# A minibinder for a DUF4625 domain-containing protein from Pontibacter

The target was a DUF4625 domain-containing protein from Pontibacter, or possibly one domain of it.

Target sequence: MKKLNWLFLLLFSFAFISCEDDDDVDLDTTAPVVQIMSPTANATFAPGDQIQLRAEVTDNIGLEMIRVLVTDASGTERVVDDEDVRDFLNDNREADLDFMINLDQNAQPGAYQITVEATDEQGNTGERTVNVNVAM

Starting minibinder sequence: SPVEVFTARVYEEPYNPNIKDVYFHFYEPDGQSSRPRYRVPASREVTEEYVRRQIRLYAEREGYELVALEFIGEEEDYRLYRVYLRRLQ

The predicted pose of the binder on its target:
């Protein structure tokens, strides 16, 4: 009777120890990583200028889509169409973008945003946004 | 390497009854931001442990060591953190 209670407590304690094994983290749930080397944050451009976009996109699973967006001073977004965005990579886990974004000669002055967005084959997304200025 | 300080907003949005999106929106002092989105089972509990692990893993891929993570508070639509990072190398 007394020794049986001690054994029951040991069994109960052992079960609690086994229940604390929570290590099942989804290591495959990473998102694409976007780095923007150019333009530098808060760089200034004039209407009609070209902005060099240099960016690197990586993913450990595989890239499905890349999209480049420019948001103008009024908050209007446009999708940038370029060969680097359409025809990225032989290895679908890395893409290098290096192309010119043309500002309209009538571009409104103000704060602009350039966003690079990537989607991987698991549906996770990564994006990076850099602010620039357009001034006369 | 000096410690750099970012802020992060962590929030969830339903995608369908079985899947939700978890967003981590990082704001950098230099005027850049990044926002990874993870698609997870709707039943996934977004614990402080999960948040810290995901931030650490993402930061390491961005070239940072996570030095510290400070929970600032909960707003209506997101949890707010201060993220202390050191560049690797």
């Amino acid at each position: 009777m007394k020794k049986l209670n001690w054994l029951f407590l040991l069994l109960f304690s052992f079960a609690f120890i086994s229940c604390e094994d929570d290590d099942d983290v989804d290591l495959d749930t990473t998102a694409p990583v976007v780095q923007i080397m150019s333009p530098t944050a808060n760089a200034t451009f004039a209407p009609g200028d070209q902005i060099q976009l240099r960016a690197e996109v990586t993913d450990n699973i595989g890239l499905e889509m890349i999209r480049v967006l420019v948001t103008d001073a009024s908050g209007t977004e446009r999708v940038v169409d370029d060969e680097d965005v359409r025809d990225f990579l032989n290895d679908n886990r890395e893409a290098d973008l290096d192309f010119m974004i043309n500002l309209d000669q009538n571009a409104q002055p103000g704060a602009y945003q350039i966003t690079v967005e990537a989607t991987d084959e698991q549906g996770n997304t990564g994006e990076r946004t850099v602010n620039v200025n357009v001034a006369m | 390497s000096p410690v750099e300080v970012f802020t992060a907003r962590v929030y969830e949005e339903p995608y369908n009854p079985n899947i939700k999106d978890v967003y981590f929106h990082f704001y950098e002092p230099d005027g850049q931001s990044s926002r990874p989105r993870y698609r997870v089972p709707a039943s996934r509990e977004v614990t402080e442990e999960y948040v810290r692990r995901q931030i650490r893993l993402y930061a390491e891929r961005e070239g940072y060591e996570l030095v510290a993570l400070e929970f600032i508070g909960e707003e209506e639509d997101y949890r707010l953190y201060r993220v202390y990072l050191r560049r690797l190398q």

All structures and outcomes described here were predicted by computation, and none was measured.

## The strand and helix contacts

The first mutant was Tyr38Met + Glu62Met. Tyr38, on the binder's third strand, had rested against target Thr30 and Ala31, while Glu62, on its helix, had touched target Val33 and formed a salt bridge with target Arg128. The variant was predicted to gain affinity and became the baseline, the design on which further mutations were made. Met38 kept the tyrosine's partners, and Met62 exchanged the salt bridge for packing against target Val33 and Gln35. Binder Asp30 and Ser34 gained hydrogen bonds to target Asn42 and Arg128, respectively. Flexible, nonpolar side chains may have suited these surfaces, although neither methionine could be credited separately.

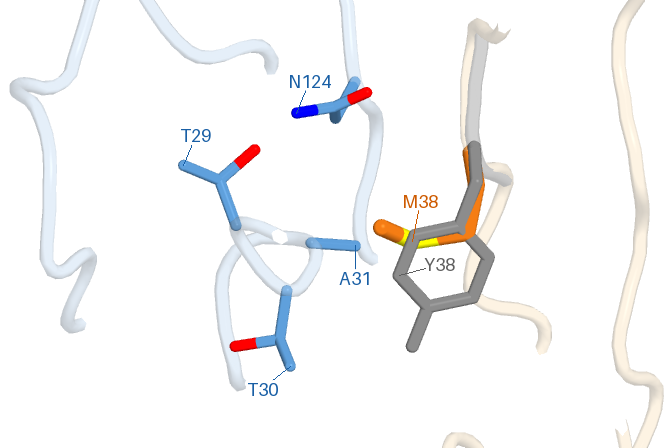
Tyr38Met beside target Thr29, Thr30, Ala31 and Asn124, with the old side chain in gray, the new in orange and target residues in blue. These views use one predicted model apiece and draw its polar contacts as dashes; the text counts only contacts that most of the models share.

Pro36Phe + Arg37Tyr altered neighbors on the third strand. Pro36 had only grazed target Ala31, Thr125 and Gly126, while Arg37 had paired backbones with target Thr125 and hydrogen-bonded to the backbone of target Gly123. With these mutations, the binder's predicted hold loosened greatly, and the baseline stood. Phe36 reached Ala31, and Tyr37 kept the pairing and added a hydrogen bond to Thr125, but the bond to Gly123 disappeared. Either that loss or the bulk of the new rings could have been responsible.

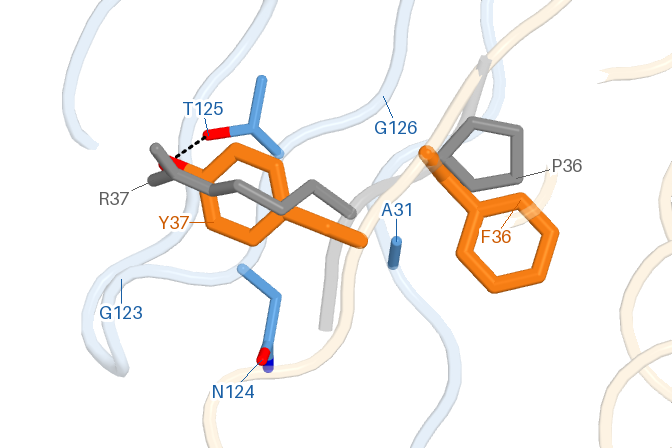
Pro36Phe + Arg37Tyr near target Ala31, Gly123, Thr125 and Gly126, with the earlier binder overlaid on the new pose.

Gly31Lys + Ser34Arg replaced a glycine whose backbone had bonded to target Asn131 and a serine that had bonded to target Arg128. Compared with the baseline, this binder showed a large predicted loss of affinity and was dropped. Lys31 made only glancing contact, and Arg34 lay against Arg128. Repulsion between the arginines was a likely cost, perhaps compounded by the missing bond to Asn131.

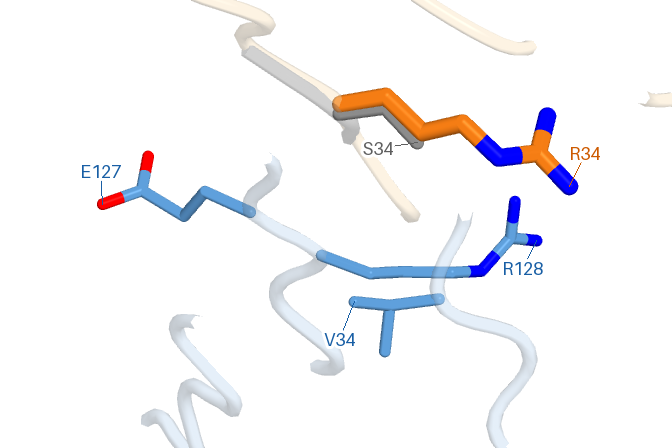
Ser34Arg with target Val34, Glu127 and Arg128.

In Gln32Arg + Ser33Pro, the original glutamine had hydrogen-bonded to target Arg128 and lain against both it and Val130, and the serine had paired backbones with target Thr129. The mutations made predicted binding much weaker and were discarded. The binder could not be placed reliably, so no new contacts could be assigned. On chemical grounds, proline lacks the amide hydrogen used in strand pairing, and Arg32 may have brought unwelcome positive charge toward Arg128.

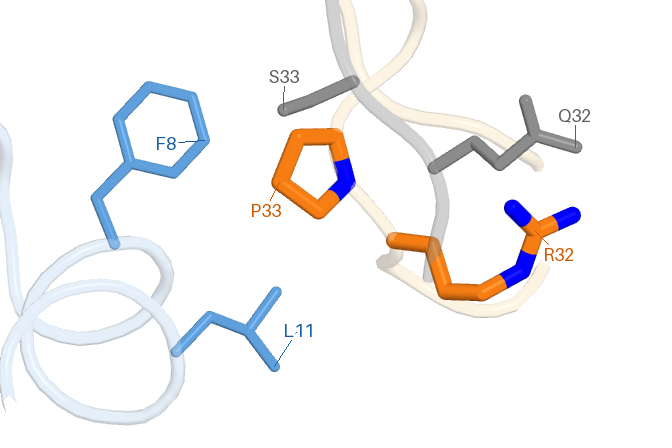
Gln32Arg + Ser33Pro with target Phe8 and Leu11, the earlier binder superimposed on the new pose.

## Charged side chains and their neighbors

Glu28Thr + Tyr50Asn changed a second-strand glutamate that had formed a salt bridge with target Arg128, and a helix tyrosine with no persistent partner. Predicted affinity decreased relative to the baseline, which was retained. Thr28 made no lasting contact, and binder Ser34 traded its bond to Arg128 for one to the backbone of target Glu127. Binder Asn50, Val40 and Gln54 all picked up contacts with target Leu27, but these apparently did not make up for the losses around Arg128.

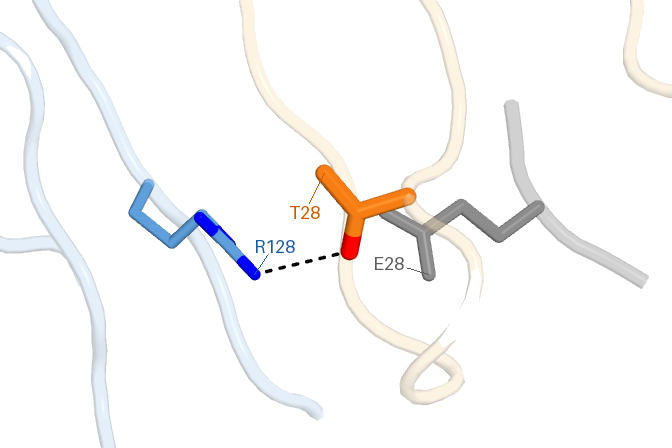
Glu28Thr and target Arg128, with the earlier binder overlaid on the new pose.

Arg37Asp + Arg53Thr replaced the strand arginine that had engaged target Gly123 and Thr125, along with a helix arginine that had merely brushed target Asp26. Placed in the baseline, the pair shifted predicted binding very unfavorably and was not kept. The binder moved on the target, neither new residue held a contact, and binder Leu57 and Arg61 lost interactions with target Thr30 and Thr58, respectively. Aspartate is short and cannot donate a side-chain hydrogen bond to a backbone carbonyl, which made position 37 the likelier cause, though it was not tested alone.

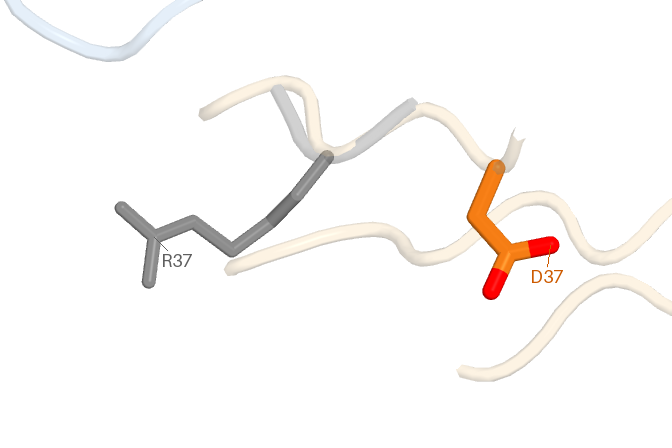
Arg37Asp, with the earlier binder superimposed on the new pose and no target residues drawn.

Arg37Asp + Arg61Ala combined the same strand mutation with a change at another helix arginine. Arg61 had lain against target Thr30 and Val33, hydrogen-bonding to Thr30 and to the backbones of target Ala31 and Thr58. The variant was expected to lose much of its affinity, and the baseline remained. No dependable arrangement of the complex emerged. Removing hydrogen-bond donors from strand and helix together may have left too little to orient the binder.

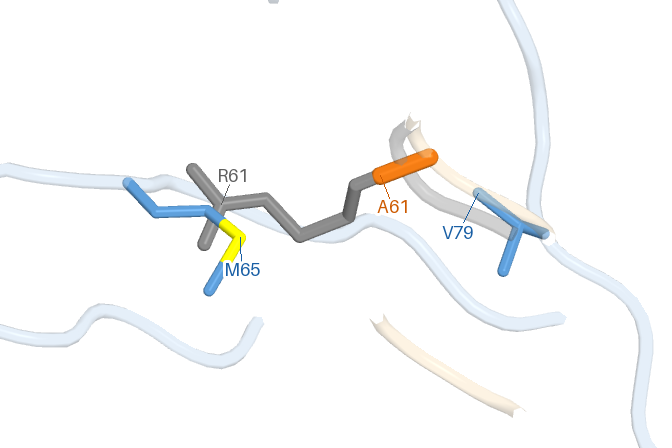
Arg61Ala with target Met65 and Val79, the earlier binder overlaid on the new pose.

## Around target Val33 and Arg128

Ser33Leu + Met62Ala changed the serine paired with target Thr129 and the methionine that had covered target Val33 and Gln35. The modelled hold on the target loosened, and the mutant was set aside. Leu33 preserved the backbone pairing. Ala62 made a backbone hydrogen bond to Gln35 but lost the methionine's packing, and binder Asp30 and Gly31 lost their bonds to the target. Alanine was plausibly too small to cover Val33, although the leucine may also have contributed.

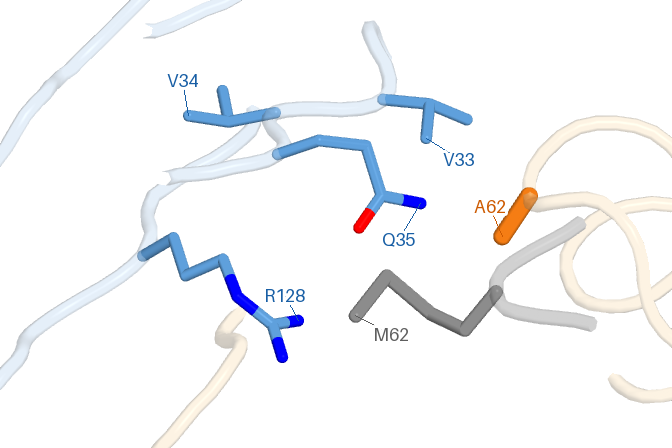
Met62Ala with target Val33, Val34, Gln35 and Arg128.

Glu28His + Arg61His replaced the salt-bridge partner of target Arg128 and the arginine bonded to target Thr30, Ala31 and Thr58. This binder showed about the same predicted affinity as the baseline and did not displace it. His28 lay against Arg128 and hydrogen-bonded to it. His61 bonded to Thr58 and the Ala31 backbone while touching target Pro32, Val33 and Asp59. Histidine can both donate and accept hydrogen bonds, which may have let it stand in for an acid at one site and a base at the other.

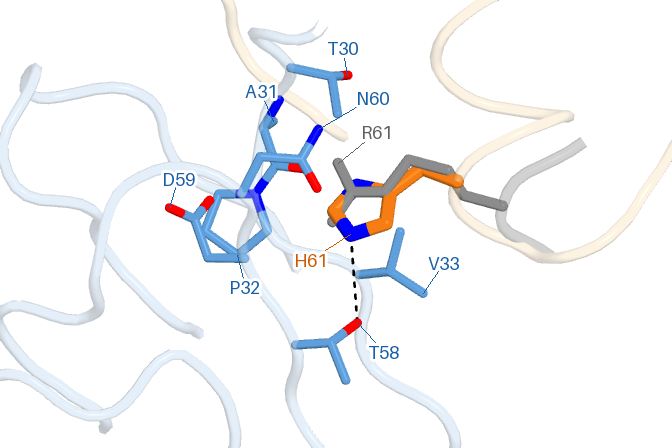
Arg61His among target Thr30, Ala31, Pro32, Val33, Thr58 and Asp59.

Glu28Ser changed only the glutamate bridged to target Arg128. It made predicted binding far weaker and was rejected. Ser28 found no regular partner, binder Ser34 lost its bond to Arg128, and binder Asp30 and Met62 lost contact with target Asn42 and Val33, respectively. This single mutation established the importance of position 28. Serine was probably too short to reach Arg128, and the glutamate may also have steadied the surrounding contacts.

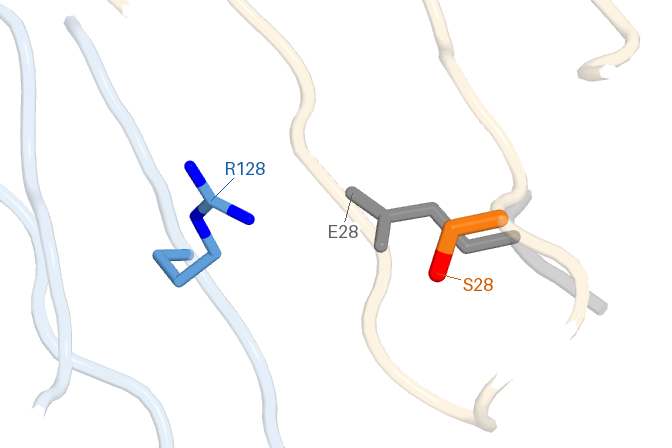
Glu28Ser and target Arg128.

Arg37Tyr + Arg61Leu exchanged the arginines that had hydrogen-bonded to the target backbone, the former at Gly123 and the latter at Ala31 and Thr58. Computed affinity decreased sharply, so the baseline was kept. The binder's position was too uncertain for contacts to be read. Leucine has no side-chain donor, unlike arginine or histidine, and Tyr37 had earlier failed to bond to Gly123, so both mutations may have removed polar anchors.

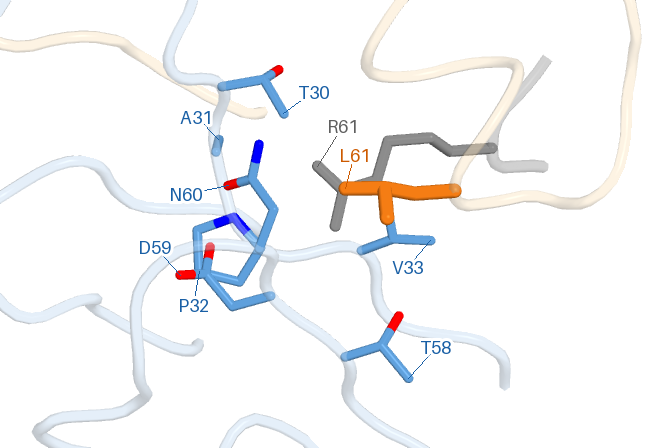
Arg61Leu with target Thr30, Ala31, Pro32, Val33, Thr58 and Asp59.

Glu28Tyr + Arg61His again replaced the glutamate facing target Arg128 and the arginine beside target Thr30 and Val33. Introduced into the baseline, the pair shifted predicted binding unfavorably and was not adopted. Tyr28 leaned on Arg128 without a hydrogen bond, and His61 touched Thr30 and Val33, bonding to Thr30. Because this mutant differed from the double histidine only at position 28, tyrosine appeared the poorer residue there, probably because Arg128 needed a polar interaction that packing could not replace.

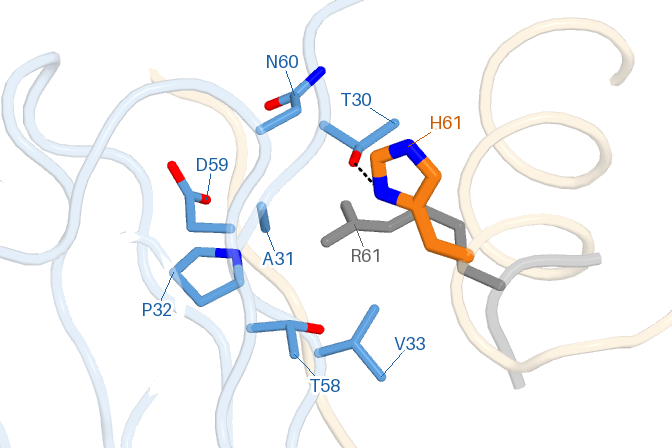
Arg61His with target Thr30, Ala31, Pro32, Val33, Thr58, Asp59 and Asn60.

## The middle of the paired strand

Ser33Thr + Arg35Leu altered residues that had paired backbones with target Thr129 and Glu127, respectively. Arg35 had also lain along Glu127 and formed a salt bridge with it. The variant was predicted to suffer a large loss of affinity, leaving the baseline in place. No trustworthy binding geometry was obtained, so contacts could not explain the result, but a nonpolar leucine may have been a poor neighbor for the glutamate.

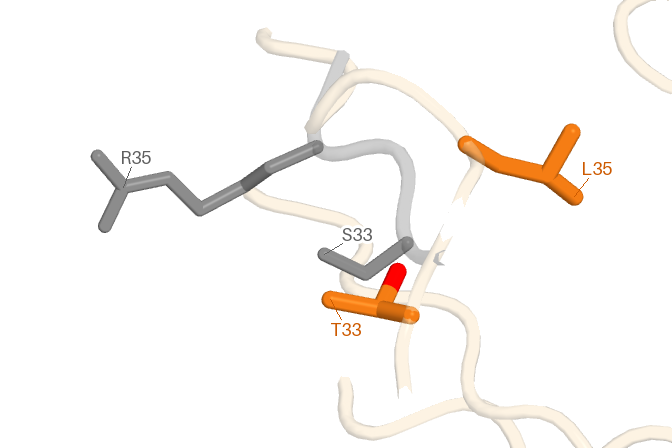
Ser33Thr + Arg35Leu, with the earlier binder overlaid on the new pose and no target residues drawn.

Ser33Thr + Arg35Lys changed the same partners of target Thr129 and Glu127. With these mutations, the predicted hold tightened, and the mutant became the baseline. Both backbone pairings survived, and Lys35 lay along Glu127, though without a salt bridge. Binder Arg39 gained packing against target Gly123, as did binder Met62 against target Arg128. Since the preceding mutant also carried Thr33, lysine was clearly preferred to leucine, perhaps for its positive charge near Glu127. The gain over the old baseline could have come from either mutation; threonine's preference for strands was one possible source.

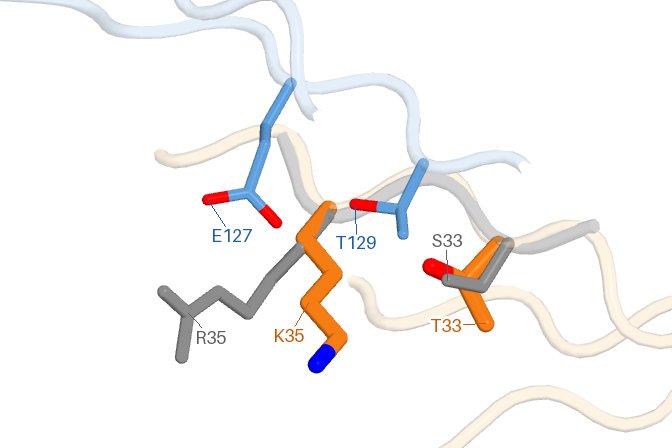
Ser33Thr + Arg35Lys opposite target Thr129 and Glu127.

Pro36Leu replaced the proline that had skimmed target Ala31, Thr125 and Gly126. The binder showed a gain in predicted affinity over the baseline and took its place. Leu36 settled against Ala31, and binder Arg61 added a hydrogen bond to target Thr58, while binder Arg37 lost its packing against Thr125. Leucine probably filled space that proline had left open and may have allowed a more regular strand. Phenylalanine had also reached Ala31, but its effect could not be separated from that of Arg37Tyr.

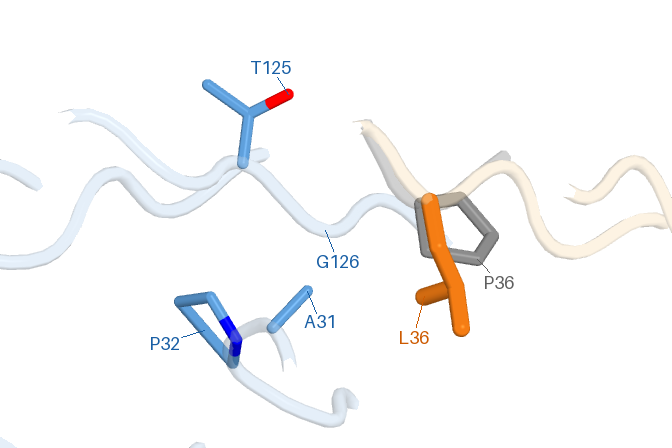
Pro36Leu with target Ala31, Pro32, Thr125 and Gly126.

Leu36Val shortened the side chain resting on target Ala31. It made predicted binding weaker, and leucine was retained. Val36 still touched Ala31. Binder Arg37 and Met38 gained packing against target Thr125 and Asn124, respectively, while binder Arg39 lost its contact with target Gly123. These exchanges did not clearly explain the result, though leucine's longer reach may have filled the site more completely.

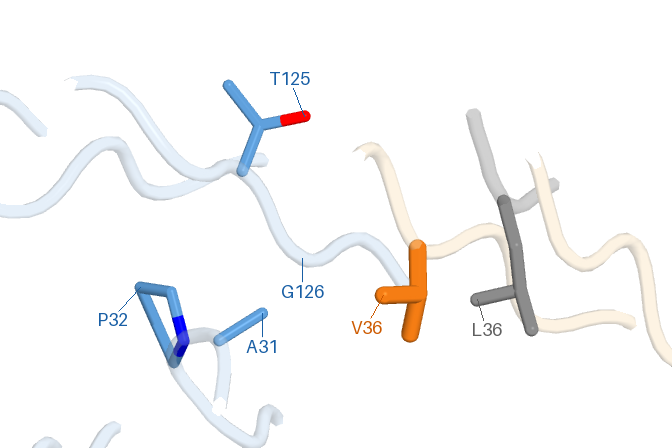
Leu36Val with target Ala31, Pro32, Thr125 and Gly126.

## The interface as a whole

The best design carried Ser33Thr + Arg35Lys + Pro36Leu + Tyr38Met + Glu62Met. It was predicted to bind far better than the starting minibinder, and its interface was modelled with confidence.

Final sequence: SPVEVFTARVYEEPYNPNIKDVYFHFYEPDGQTSKLRMRVPASREVTEEYVRRQIRLYAERMGYELVALEFIGEEEDYRLYRVYLRRLQ

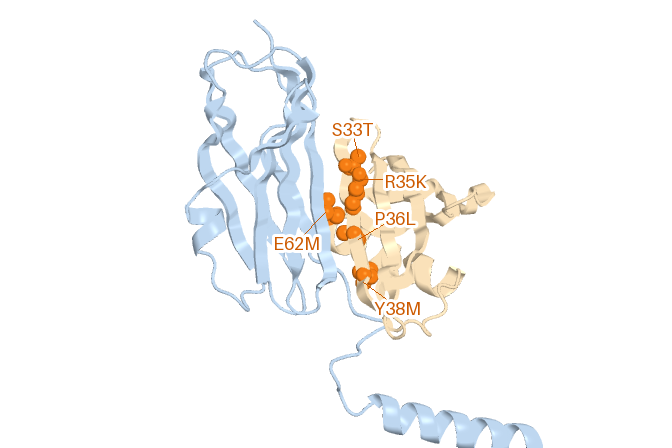
The final complex, with the target in pale blue, the binder in pale orange and side chains that differ from the start as orange spheres.

The predictions favored a binder strand whose positions 33, 35 and 37 paired backbones with target Thr129, Glu127 and Thr125. The preferred combination was threonine at 33, lysine at 35 and arginine at 37, the last reaching the backbone of target Gly123. Target Arg128 was well served by binder Glu28, supported by the neutral, polar Gln32 and Ser34. Binder position 61 appeared to need a hydrogen-bond donor for target Ala31 and Thr58; arginine supplied one, and histidines at 28 and 61 together did about as well. Nonpolar side chains with some reach completed the favored interface, with binder Leu36 and Met38 over target Ala31 and binder Met62 over target Val33 and Gln35.

The predictions disfavored serine or tyrosine at binder position 28, leucine at 35, and valine in place of leucine at 36. With less certainty, because the mutations came in pairs, they also argued against positive charge near target Arg128, proline at 33, replacement of Arg37, nonpolar residues at 61 and a very small side chain at 62.